Biochemist: An arginine on one of the target's helices, lying close to two loop phenylalanines, gives this site both charge and an oily surface. The target is a nuclear transport factor 2 family protein from Actinomycetes, and the minibinder has 65 residues.

Target: MTHPAADRLADAINRHDLDALTACFAPGYATTFPAHPSRSFTGRDQVRSNWEKLFAAFPDIKATVTGVARTDDGVWAEWEFDGSGPDGARFHQRGVIVMVVEGELIARTRFYMEPVDAPQP

Starting binder: QSAADRFVEALKLFVKLLQELREIFEENEEDGADLEELRRMQQRVLQEFISYLMFHGDEEEEEEQ

Co-folded model of the target and the binder:
């Protein structure tokens, strides 16, 4: 099961295409991070800036949509982000992004993404 | 220097600091279980530092707007 808005975003991320990535979002986009409320922001320019930093630090970063549950106004999508950075640094996140879609554009999200712990020895 | 360049440079410095700290403990023959727990804590701290830098350490980008 898939959702076009999530698939389009994942594809843009995996091509490291900042213009296509930004275009997935509505101009009035807003997001919250309910477990980290101070990270909330508005505007798709901030989305672009965040991903520009991630692409610069983690040139191999990949995004995978690992599950979806469709809603009347969008999708709850399970995501994994994984990238390697300088001197063995790793950006590895798993979680759910709740996405409200208006037309073809992501208008609002709630982020429940968490770092993946290193395996026990 | 762009905001992305500053992000990468800060990340490199932090990773280097963590590696040097681990090397000090390894050279002094610290208990292996303690070193493994230190490594896991450092990886978690690194993820939080990445998040901090993404949302709080970016004042010059605001000036360019």
């Amino acid at each position: 099961m898939t959702h076009p808005a999530a698939d389009r975003l994942a594809d843009a991320i995996n091509r490291h295409d900042l213009d296509a990535l930004t275009a997935c979002f509505a101009p009035g986009y807003a997001t919250t991070f309910p477990a980290h409320p101070s990270r909330s922001f508005t505007g798709r320019d901030q989305v672009r800036s965040n991903w520009e930093k991630l692409f610069a630090a983690f040139p191999d970063i990949k995004a995978t949509v690992t599950g979806v549950a469709r809603t009347d106004d969008g999708v709850w999508a399970e995501w994994e982000f994984d990238g390697s950075g300088p001197d063995g640094a790793r950006f590895h996140q798993r979680g759910v992004i709740v996405m409200v879609v208006e037309g073809e554009l992501i208008a609002r999200t709630r982020f429940y993404m968490e770092p993946v712990d290193a395996p026990q020895p | 220097q762009s905001a992305a360049d500053r992000f990468v440079e800060a990340l490199k410095l932090f990773v280097k600091l963590l590696q040097e700290l681990r090397e000090i403990f390894e050279e002094n023959e610290e208990d292996g279980a303690d070193l493994e727990e230190l490594r896991r804590m450092q990886q978690r701290v690194l993820q939080e530092f990445i998040s901090y830098l993404m949302f709080h350490g970016d004042e010059e980008e605001e000036e360019e707007q």

How do they meet?

Structural biologist: The binder's first helix lies along target Glu52 to Phe58 and reaches Pro86, while its second covers Arg39, Phe33, Phe41 and Phe91. All structures and binding changes here are computed from modelled interfaces, not measured.

Biochemist: With that binder as the template, what does Gln19→Lys do?

Structural biologist: It is predicted to be neutral. The first-helix glutamine hydrogen-bonds to the backbone of target Asp87, which lysine only grazes, so that bond seems dispensable. The template stays.

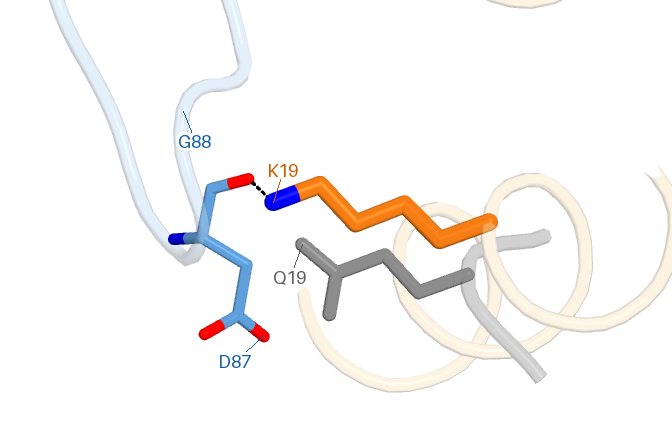
Gln19→Lys beside target Asp87 and Gly88, with the old side chain gray, the new one orange and target residues blue. Dashes in these pictures mark polar contacts in a single prediction; the text follows the consensus of the predictions, so the two can differ.

Biochemist: And Val8→Tyr + Gln47→Val?

Structural biologist: Predicted affinity falls sharply, and no reliable pose emerges. In the template, Val8 rests on target Ala56 and Ala57, while Gln47 hydrogen-bonds to target Gln93. Tyrosine may be too bulky and valine cannot make that bond, but either could be responsible.

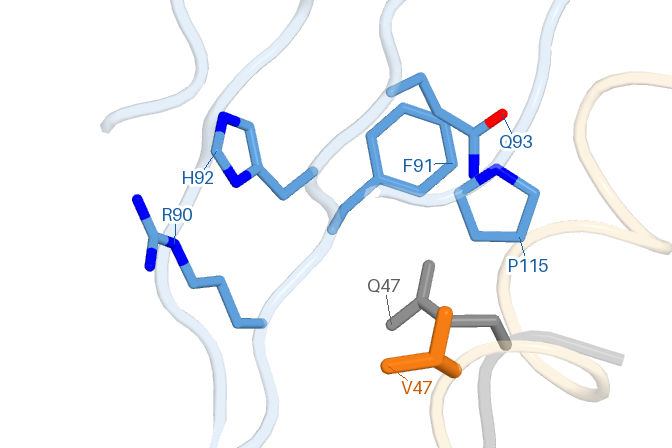
Gln47→Val with target Arg90 to Gln93 and Pro115.

Biochemist: What about Leu11→Asn, in the first helix?

Structural biologist: It is computed to be strongly unfavorable. Leucine nestles against target Phe58 and Pro86, whereas the asparagine candidate has no dependable placement. A polar amide probably suits this oily patch poorly.

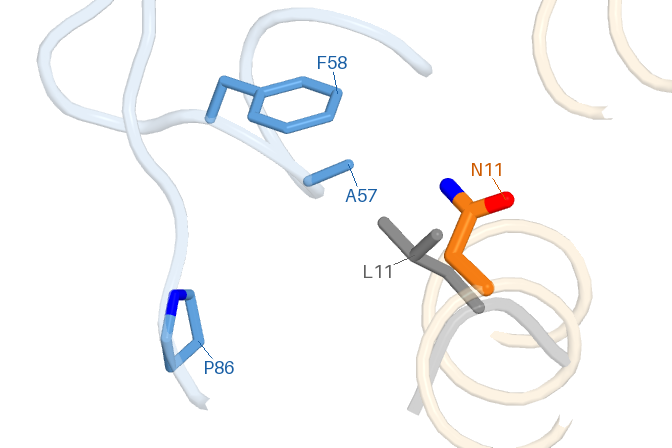
Leu11→Asn with target Ala57, Phe58 and Pro86.

Biochemist: Phe7→Met + Asp58→Ser?

Structural biologist: Predicted affinity holds level. Methionine keeps phenylalanine's contact with target Lys53 but leaves Ala57, and the loop serine gives up aspartate's salt bridge to Lys53. Neither lost contact looks essential, and the template stands.

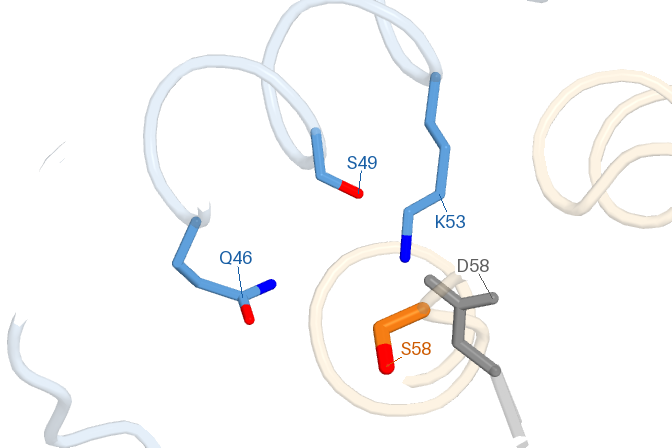
Asp58→Ser with target Gln46, Ser49 and Lys53.

Biochemist: How does Ser51→Met fare, in the second helix?

Structural biologist: Predicted affinity rises. Serine hardly reaches target Arg39, while methionine lies against both Arg39 and Phe91. The longer nonpolar chain plausibly fills empty space, outweighing binder Glu36's lost contact with target Pro121. This becomes the template.

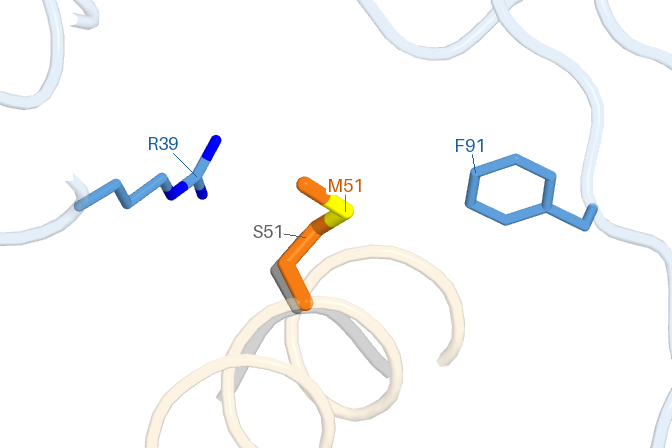
Ser51→Met with target Arg39 and Phe91.

Biochemist: Then Arg39→Glu + Gln47→Asn, using the binder's own Arg39?

Structural biologist: The pair is predicted to be neutral and is not kept. Position 39 has no lasting target contact with either charge. The shorter asparagine retains target Gln93 and Pro115 but loses glutamine's packing and backbone hydrogen bond at His92.

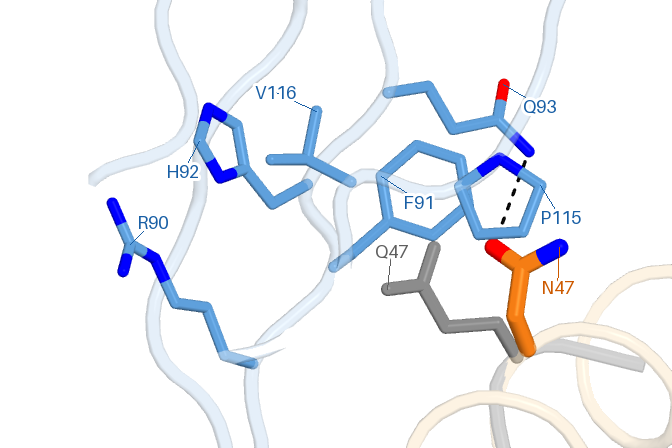
Gln47→Asn with target Arg90 to Gln93, Pro115 and Val116.

Biochemist: Ala4→Pro?

Structural biologist: No real shift is predicted. Alanine skims target Glu52, Lys53 and Ala56, and proline settles on Glu52. A helix's first turn often tolerates proline, which may apply here. Ala4 stays.

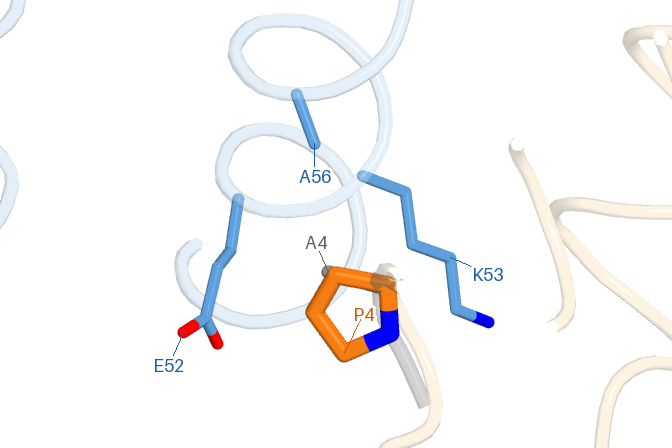
Ala4→Pro with target Glu52, Lys53 and Ala56.

Biochemist: What comes of Arg40→Ala + Gln43→Ala?

Structural biologist: Together they are computed to be neutral. Both second-helix residues brush target Ala118, and Gln43 also brushes Arg90. The alanines make no stable contact, but there seems little to lose.

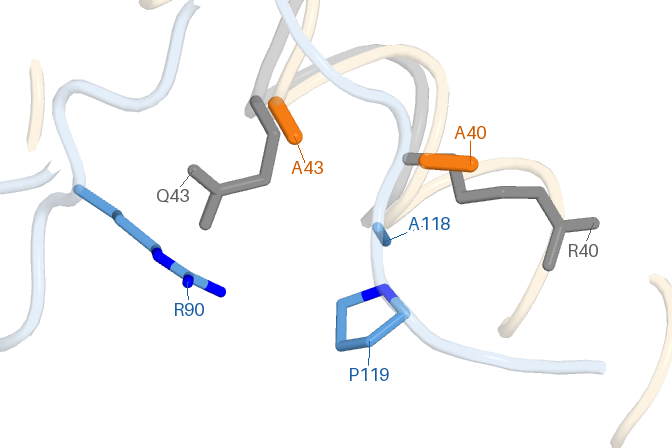
Arg40→Ala + Gln43→Ala with target Arg90, Ala118 and Pro119.

Biochemist: And Arg40→Ala alone?

Structural biologist: Predicted affinity is essentially unchanged. Only the faint contact with target Ala118 disappears, suggesting that the arginine contributes little.

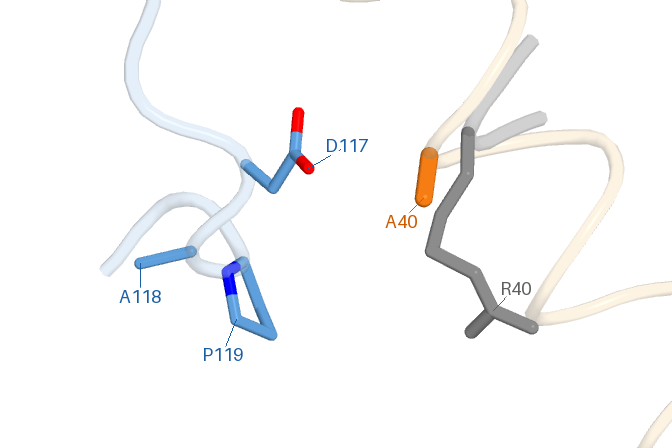
Arg40→Ala with target Asp117, Ala118 and Pro119.

Biochemist: Gln47→Asn alone?

Structural biologist: That is predicted to be neutral too. Asparagine still touches target Pro115, but here the hydrogen bonds to both His92 and Gln93 go, while binder Glu36 regains target Pro121. Those bonds may be worth less than they appear.

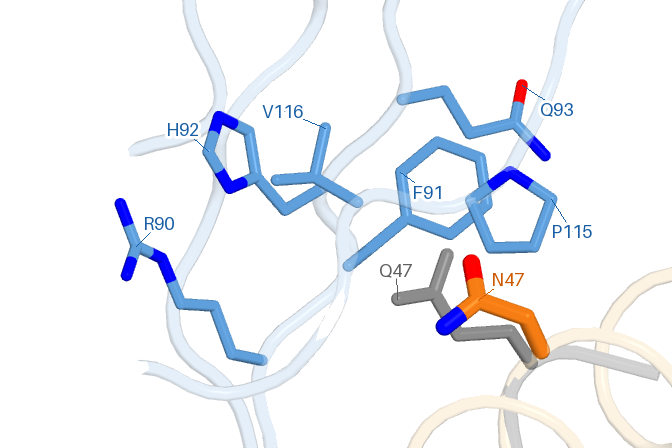
Gln47→Asn with target Arg90 to Gln93, Pro115 and Val116.

Biochemist: What does Lys16→Arg do?

Structural biologist: It leaves predicted affinity about where it is. The charge is conserved, and neither side chain engages the target from this first-helix position.

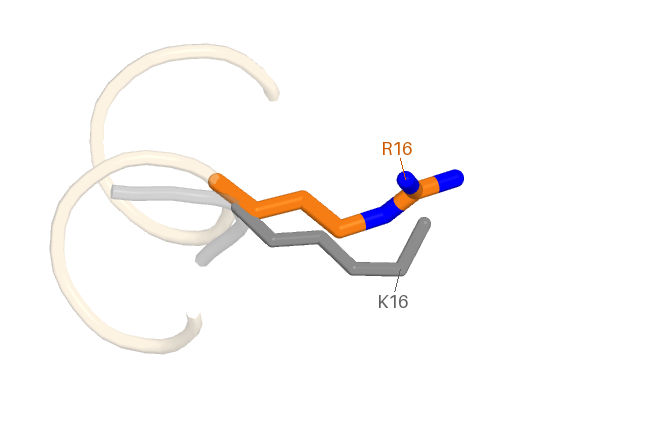
Lys16→Arg, with no target residue near enough to draw.

Biochemist: And Gln43→Ala by itself?

Structural biologist: The computed effect is neutral. Light contacts with target Arg90 and Ala118 vanish, as does binder Asp58's salt bridge to target Lys53, without evident cost. The template still carries only Ser51→Met.

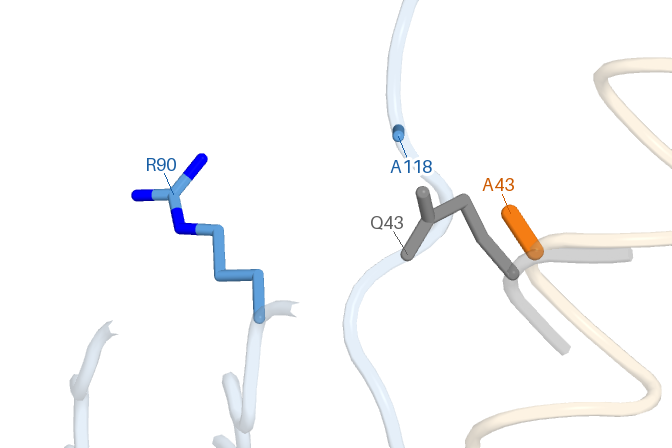
Gln43→Ala with target Arg90 and Ala118.

Biochemist: Gly57→Pro, in the loop after the second helix?

Structural biologist: It is predicted to be beneficial and joins the template. Neither residue holds the target directly. However, binder Glu61 replaces Asp58 as the salt-bridge partner of target Lys53, and binder Met54 loses its backbone hydrogen bond to that lysine. Proline may stiffen the loop and reposition the tail.

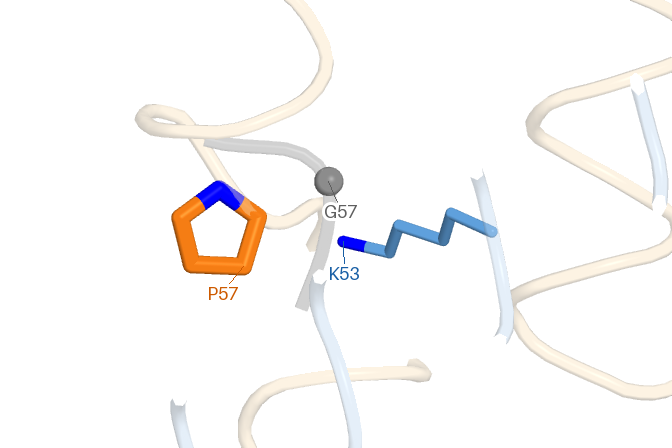
Gly57→Pro with target Lys53.

Biochemist: What about Ile50→Tyr?

Structural biologist: Predicted affinity drops steeply, so isoleucine stays. It sits against target Phe58 and Phe91, and tyrosine keeps both while adding a hydrogen bond to target Arg90's backbone. Yet binder Gln43 and Gln47 lose hydrogen bonds to that strand, and Glu61 loses its salt bridge. The larger ring may displace the second helix.

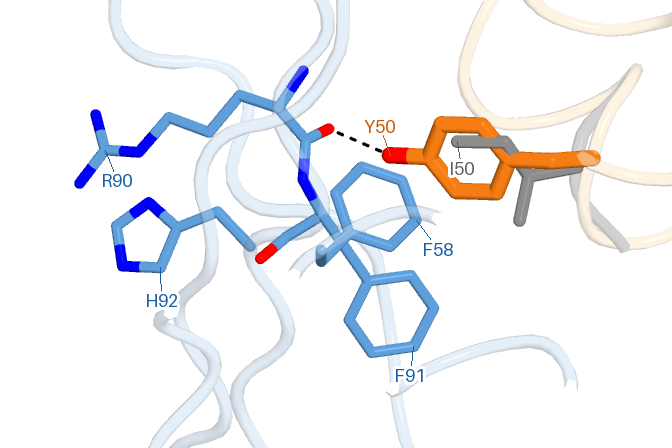
Ile50→Tyr with target Phe58, Arg90, Phe91 and His92.

Biochemist: Arg40→Val + Met54→Leu?

Structural biologist: The combination is computed to be favorable and becomes the template. Valine rests against target Asp117, where arginine has no stable contact. Leucine keeps methionine's packing on target Asn50 and Leu54 and adds Lys53, while binder Glu61 gains a hydrogen bond to target Ser49. Closer packing may explain it, but the credit cannot be divided.

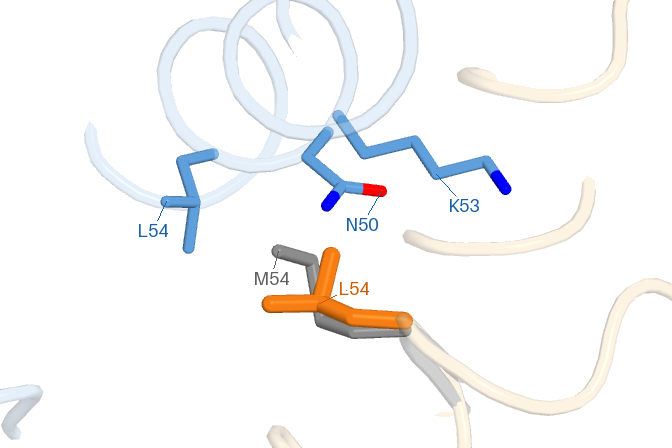
Met54→Leu with target Asn50, Lys53 and Leu54.

Biochemist: How about Leu11→Val?

Structural biologist: Predicted affinity scarcely moves, and leucine is retained. Valine keeps target Pro86 but no longer reaches Phe58. Set beside the asparagine result, this suggests that nonpolar character matters more here than length.

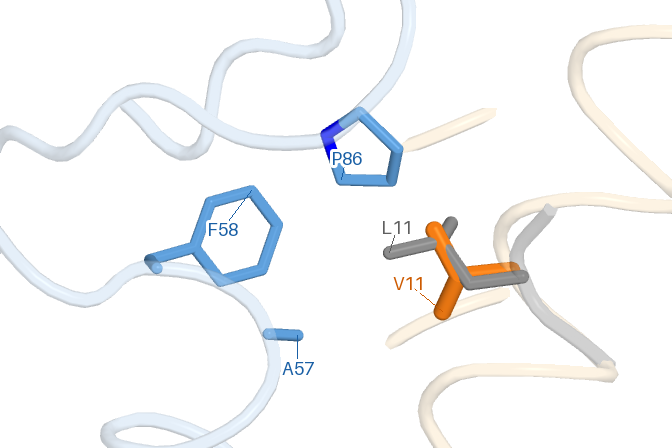
Leu11→Val with target Ala57, Phe58 and Pro86.

Biochemist: Ala3→Asp + Val40→Ala?

Structural biologist: This candidate is predicted to be deleterious and is dropped. Position 3 only grazes target Lys53 either way. Alanine at 40 loses the packing on target Asp117, and binder Glu61 lets go of target Ser49 and Lys53. Either change could be the cause.

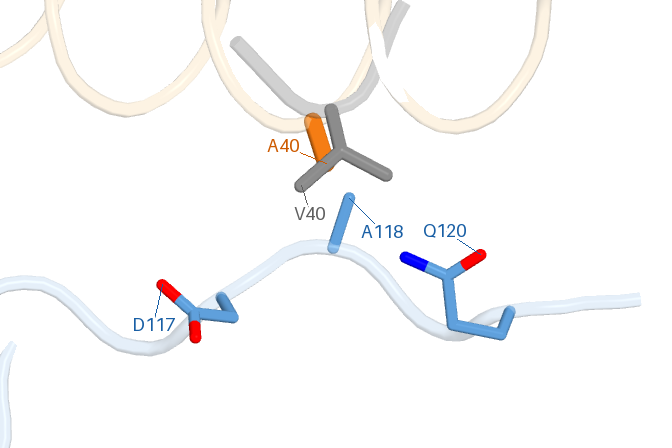
Val40→Ala with target Asp117, Ala118 and Gln120.

Biochemist: And Met41→Arg?

Structural biologist: It is computed to be neutral, so the template stands. Neither residue steadily contacts the target. Nearby, binder Arg44 gains target Glu114 and Pro115 while Val40 loses Asp117, perhaps an even trade.

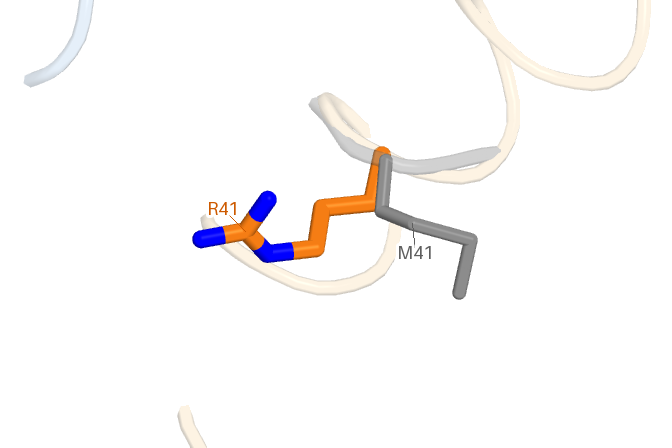
Met41→Arg, with no target residue near enough to draw.

Biochemist: Which design is best overall?

Structural biologist: The one carrying Arg40→Val + Ser51→Met + Met54→Leu + Gly57→Pro. It has a confidently modelled interface and is predicted to bind far better than the starting binder.

Final binder: QSAADRFVEALKLFVKLLQELREIFEENEEDGADLEELRVMQQRVLQEFIMYLLFHPDEEEEEEQ

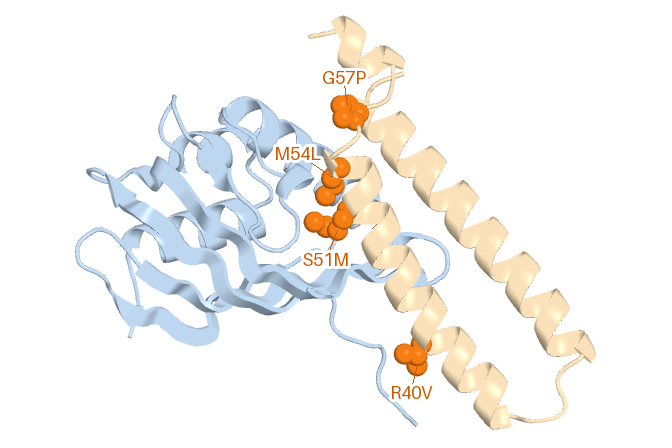
The final complex, with the target pale blue, the binder pale orange and the changed side chains as orange spheres.

Biochemist: What does this target want from a binder?

Structural biologist: The predictions favor a well-fitted nonpolar core. That means leucine or valine at binder position 11 by target Pro86, isoleucine at 50 against Phe58 and Phe91, and methionine at 51 across Arg39 and Phe91. They also favor proline at 57, and valine at 40 together with leucine at 54. Binder Phe55 covers target Phe33 and Phe41, though no candidate tests it.

Around that core, the model pairs binder Glu48, Arg44 and Glu61 with target Arg39, Asp117 and Lys53, respectively, while position 47 accepts either glutamine or asparagine. The predictions argue against a polar residue at 11, a bulky ring at 50, and the combinations Val8→Tyr + Gln47→Val and Ala3→Asp + Val40→Ala. An added hydrogen bond is not expected to make up for a poor fit.